# Fitting a helical minibinder to VV2_1464

How do you cover a greasy patch of protein while also satisfying the charges and backbone groups around it? That is the problem on our target, the UPF0145 protein VV2_1464 from Vibrio vulnificus. Its helices and strands present aromatic and aliphatic side chains, with arginines and a polar loop close by.

Here is the target: MIVTTTQHIEGKKIIAYKGVIAGEAILGANLFKDLFAGIRDMVGGRSGTYERELERARTIAFQELEQKARELGANAIVGVDIDYEVLGQSNGMLMVSASGTAVVIE

And here is our starting minibinder, 71 residues long: SRRELAYFLFAAMLMAMPLVRSGKYSEREAQKFVSDIRIILKAAKEIAKEFPDDERLKRNLKEVIEFLKQQ

Predicted starting complex, target first:
């Protein structure tokens, strides 16, 4: 499924608007432990690979957004916005806040 | 961008802090999280120096430093 921050997808026509989807993807402790270990390992190196870990986190959030879009009968998501927030003191959860417009393209 | 990277690194550390406090992990695992936070903080501080007027980075830095003082 195409997920983009742009309002349109070049070479495709939006033929239906299925609605605004917004949600919080909450990364539980198990997923976060893996992500955090990856960040720690990469920070120990000299390279500027920190952007890869940021992209990895965005990919996880997009998978959650894609599921909501599929439930609406959409095949693409446009106008995506994403942010990162920490939830709760006792559970240590990362909330990935995401929004976008679910559409059908052809 | 390097500013977005700093935001991400601080968000990751801020998320790890409640895990340490949660009591869900052994003392060894909790100390591992604390050790990892210290390592990540060193890199995040260097990036944050590039944006000295960024209020979000200042606030996040203070929060992580205060957490580490309690450890």

Every structure and binding outcome we discuss is predicted by computer, and none is measured. A script picks the mutations and applies them to the best design so far, which I call the template.

## L19K/Y25Q/D36E

Consider L19K/Y25Q/D36E. Relative to the starting template, predicted affinity is lowered. The binder gains a charge in helix 1, loses a loop aromatic and lengthens an acid in helix 2. Neither version can be placed reliably on the target, so contacts cannot tell us why.

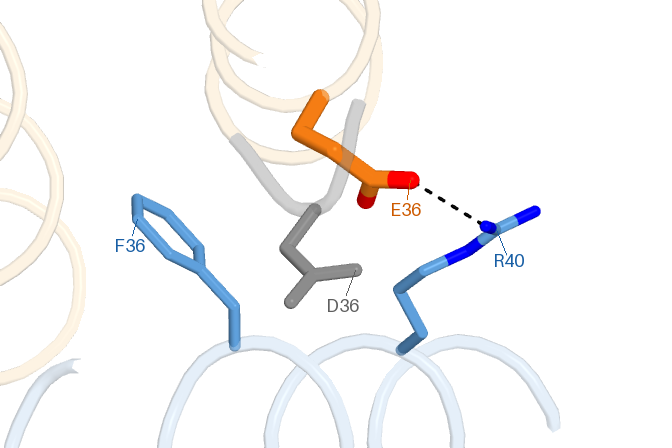
D36E beside target Phe36 and Arg40, with the old side chain in gray, the new one in orange and target residues in blue. Only one of the repeated predictions is pictured each time, with dashes for its possible hydrogen bonds; only those that persist from model to model count as bonds in the text.

## L14E

With L14E in place, predicted binding is about the same as for the template. An acid replaces a leucine in the binder's helix 1, but the docking remains uncertain, and we keep the starting sequence.

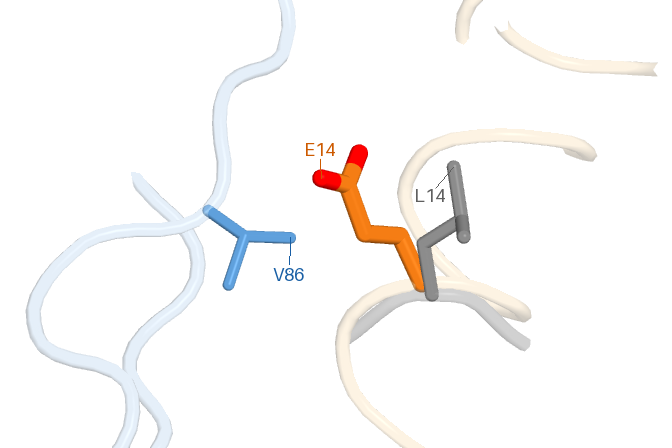
L14E beside target Val86.

## A12M/P18Q/I40W

Given A12M/P18Q/I40W, we would expect unaltered binding. Adding bulk to binder helices 1 and 2 while removing a proline still yields no dependable arrangement, so the template stays.

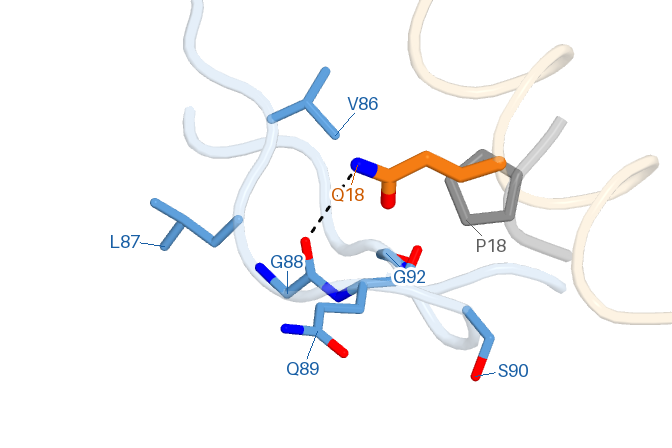
P18Q with target residues from Val86 to Ser90, and Gly92.

## I39L

According to the prediction, the I39L variant binds better than the template. We now have a credible complex, in which Leu39 of binder helix 2 rests against target Arg40. Leucine branches farther from the backbone than isoleucine and generally suits helices better. That may help it fit, though we have no trustworthy earlier contacts to compare. We carry I39L forward.

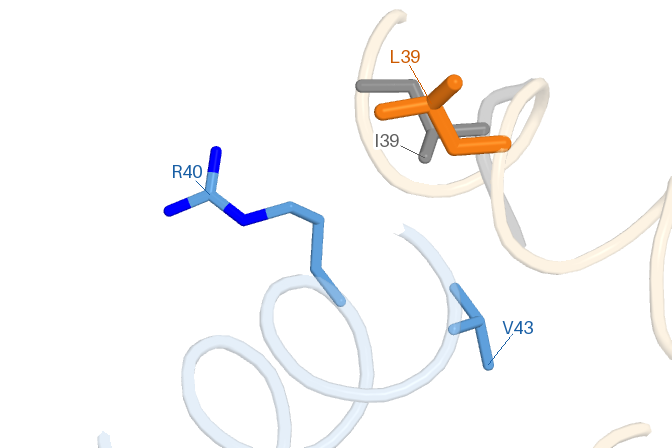
I39L beside target Arg40 and Val43.

## F8I/L39T

Once F8I/L39T is introduced, the modelled interaction weakens. In the template, binder Phe8 nestles among target Leu35, Ile39, Glu53, Leu54 and Tyr84, while binder Leu39 meets Arg40. The variant has no reliable placement. Both replacements are smaller and beta-branched, which could cost packing and helix stability, but we cannot separate their effects. We keep neither.

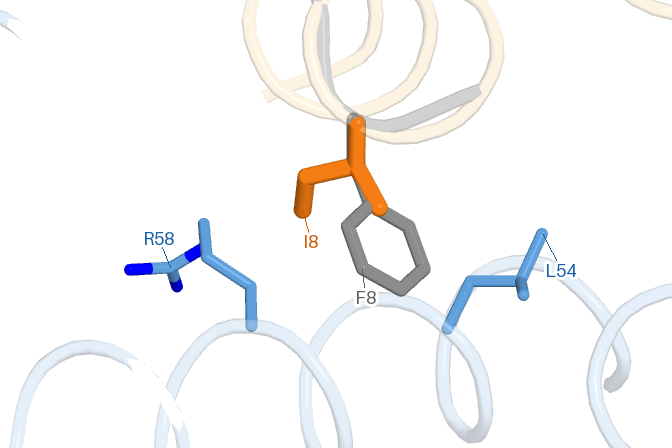
F8I near target Leu54 and Arg58, with the old binder overlaid on the new pose.

## F8N/K24L/I40V

Consider F8N/K24L/I40V. Relative to the template, predicted affinity is neither raised nor lowered. The binder shifts, and its Asn8 keeps only target Leu54 from the ring's old partners, adding a hydrogen bond to Arg58. Binder position 24 trades a hydrogen bond with target Asn91 for packing against Val86 and Gly92, while the shorter Val40 no longer reaches target Val43.

Elsewhere, binder Glu4 loses its links to target Arg58 and Tyr84, but helix 1 picks up other packing. Gains and losses seem to cancel, and the template stands.

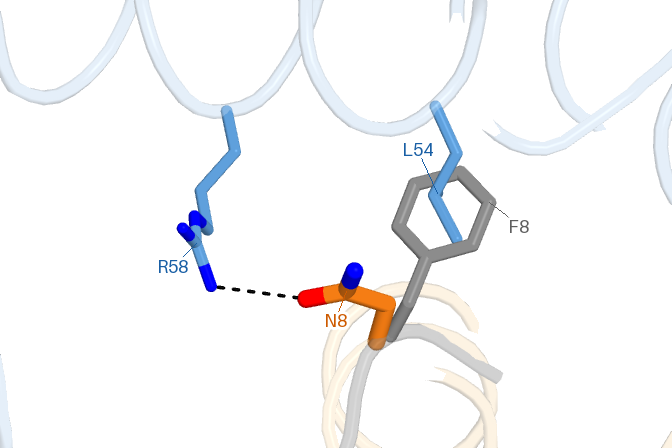
F8N near target Leu54 and Arg58, with the old binder superimposed on the new pose.

## R2E

With R2E in place, computed binding is about the same as for the template. Neither side chain at binder position 2 holds a lasting contact with the target, which probably explains why reversing the charge matters so little. Arg2 stays.

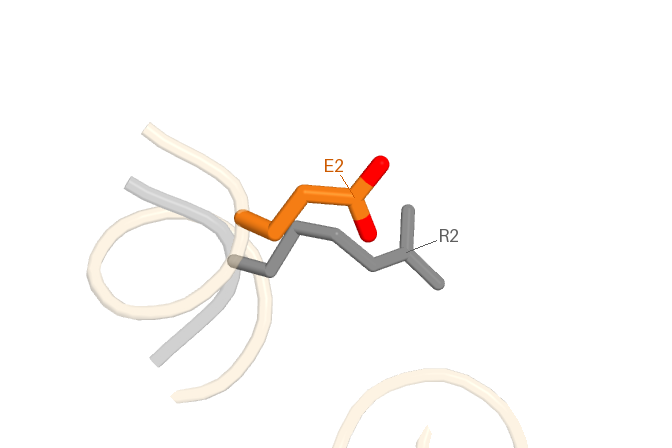
R2E, with no target residue near enough to draw.

## A16V/L39V/R56Y

Given A16V/L39V/R56Y, we would expect diminished binding. In the template, binder Ala16 tucks against target Phe32 and Phe36, and binder Leu39 against Arg40. The binder's Arg56 forms a salt bridge with target Asp83 and a hydrogen bond to the Tyr84 backbone.

After mutation, the docking becomes uncertain. Valine might crowd position 16 or fall short at 39, and tyrosine cannot replace the charge at 56. Any of these could be responsible, and we drop all three.

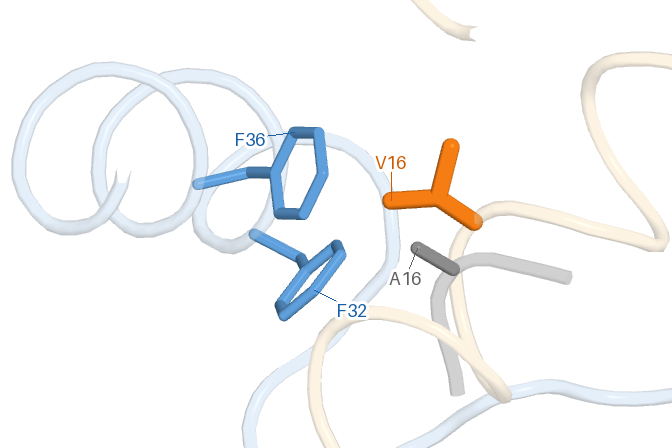
A16V beside target Phe32 and Phe36.

## P18V/I65E

According to the prediction, the P18V/I65E variant binds far better than the template. Binder Pro18 only grazes target Gln89, Ser90 and Gly92, and Val18 is similarly light against Val86, Gly88, Gln89 and Gly92. Position 65, in binder helix 3, has no persistent target partner either way. Binder Phe8 gains target Ala57, while binder Met15 loses Gly28 and Leu94.

These contacts hardly explain so large a gain. Removing proline may relax helix 1, yet the earlier design containing P18Q shows no benefit, so we cannot credit that alone. Both mutations join the template.

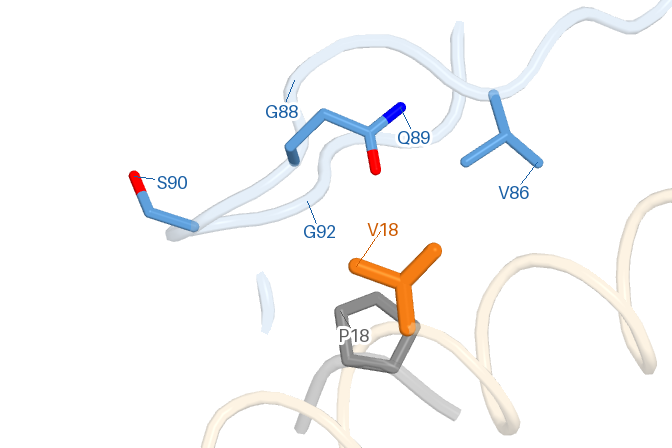
P18V beside target Val86, Gly88, Gln89, Ser90 and Gly92.

## S1Y/F8V

Once S1Y/F8V is introduced, the predicted interaction weakens sharply. Where binder Ser1 brushes target Arg58, Tyr1 lies against Glu51 and Leu54 and hydrogen bonds to the Glu51 backbone. But binder Val8 retains only target Tyr84, and binder Lys42 comes near the similarly charged target Arg46. Valine may leave the hydrophobic pocket underfilled, although its effect is not isolated. The template stays.

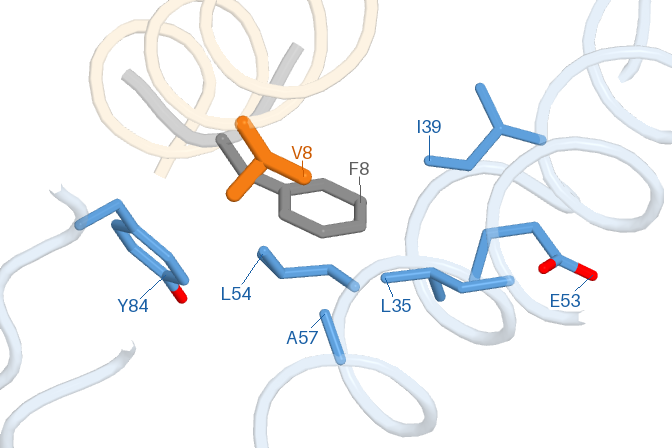
F8V with target Leu35, Ile39, Glu53, Leu54, Ala57 and Tyr84.

## L5N/F8L/D36G

Consider L5N/F8L/D36G. Relative to the template, predicted affinity is slightly lowered. Binder Asn5 keeps target Leu54, gives up Tyr50 and hydrogen bonds to Arg58, while binder Glu4 loses its salt bridge to that arginine. Binder Leu8 covers part of the ring's footprint, target Leu54, Ala57 and Tyr84. Binder Gly36 forfeits the aspartate's salt bridge to target Arg40. New packing by binder Tyr7 and Leu9 may soften these losses, but we keep the template.

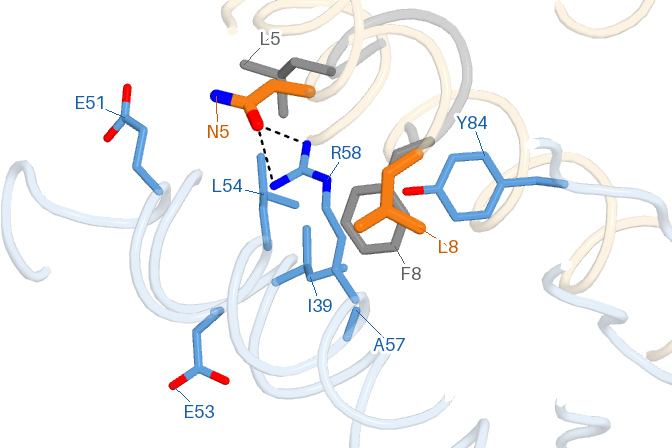
F8L and L5N with target residues including Leu54, Ala57, Arg58 and Tyr84.

## L5N/F8L

With L5N/F8L in place, predicted binding is weaker than for the template. Binder Asn5 again exchanges target Tyr50 for Arg58, and binder Leu8 touches just Leu54 and Tyr84. The binder's Glu4 again loses its salt bridge and its hydrogen bond to target Tyr84, perhaps because Asn5 competes for Arg58. Retaining binder Asp36 rescues nothing, which suggests that this pair also drives the previous loss. We set it aside.

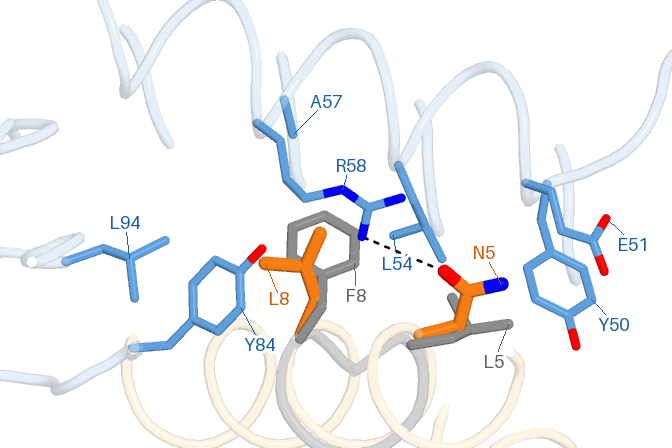
F8L and L5N with target residues including Tyr50, Leu54, Arg58 and Tyr84.

## M15V/K24T

Given M15V/K24T, we would expect essentially unaltered binding. Like methionine, binder Val15 touches target Phe32, Val86 and Met93, though it swaps Gly92 for Leu94. Binder Thr24 drops the lysine's hydrogen bond to target Asn91. Hydrophobic coverage largely survives, which may be why so little changes. Neither mutation is kept.

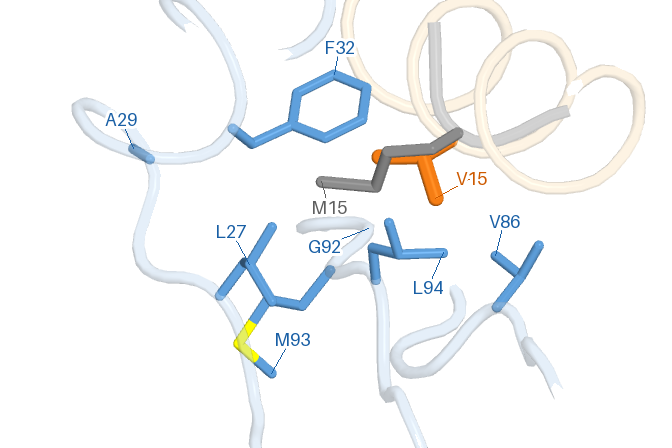
M15V with target residues including Phe32, Val86, Gly92, Met93 and Leu94.

## V18S

According to the prediction, the V18S variant binds better than the template. Valine merely skims the target loop, whereas binder Ser18 settles against Ser90, makes a backbone-to-backbone hydrogen bond with Asn91 and hydrogen bonds to the Gly92 backbone. A small polar residue appears to suit these exposed peptide groups.

Binder Leu14, Met15 and Arg21 also gain packing, apparently helping to outweigh losses at its Lys24 and Ile37. This single mutation earns the credit, and we carry it forward.

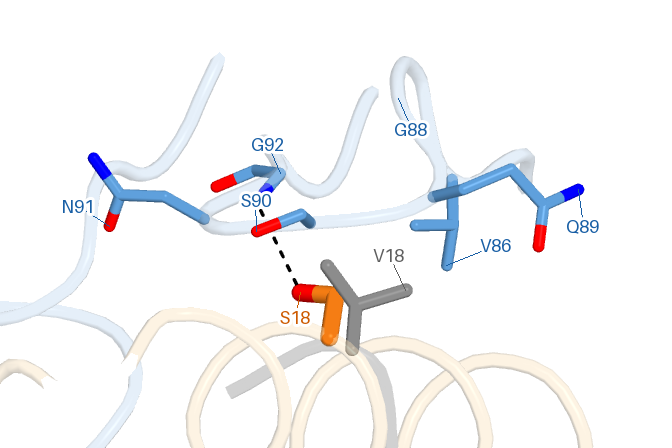
V18S beside target Val86 and the loop from Gly88 to Gly92.

## F8L/A30K/Q70S

Once F8L/A30K/Q70S is introduced, the modelled interaction strengthens. Binder Leu8 keeps target Ile39, Leu54, Ala57 and Tyr84, releasing Leu35 and Glu53. Binder positions 30 and 70 make no sustained target contact before or after, while its Arg21 gains a hydrogen bond to the target's Gln89 backbone.

The contacts do not reveal which mutation helps. Leucine evidently can serve at position 8, which casts suspicion on L5N in the earlier pairings, though the template differs. We keep all three.

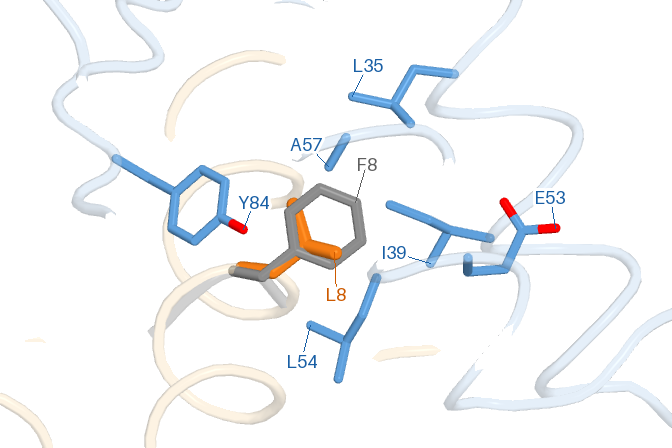
F8L with target Leu35, Ile39, Glu53, Leu54, Ala57 and Tyr84.

## F8L/P18S/A30K/I39L/I65E/Q70S together

That design is our overall best, predicted to bind far better than the start, with a confidently modelled interface.

Its sequence is: SRRELAYLLFAAMLMAMSLVRSGKYSEREKQKFVSDIRLILKAAKEIAKEFPDDERLKRNLKEVEEFLKSQ

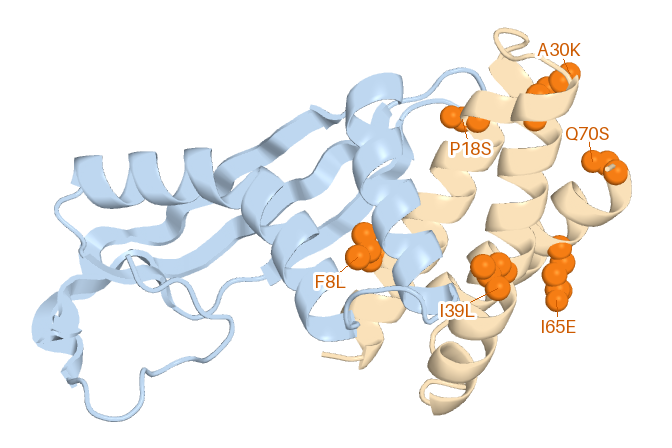
The whole final complex, with the target in pale blue, the binder in pale orange and side chains that differ from the start as orange spheres.

So what does this target want? The predictions favor a hydrophobic face on binder helix 1. Leu5 meets target Tyr50 and Leu54, and leucine or phenylalanine at position 8 reaches target Ile39, Ala57 and Tyr84. Small alanines at 12 and 16 fit against target Phe32 and Phe36, with methionine or apparently valine serving at 15. On helix 2, leucine is favored at 39, ending up against target Val43, while binder Ile40 covers target Phe36 and Ile39.

Around that core, the predictions favor serine at binder position 18 to engage the target loop's backbone. Binder Glu4, Asp36 and Arg56 pair with target Arg58, Arg40 and Asp83, respectively, although Asp36 may be dispensable.

The cautions come mostly from combined mutations, so hold them loosely. The predictions lean against beta-branched residues at binder positions 8, 16 and 39, against asparagine at 5, and against giving up the positive charge at 56.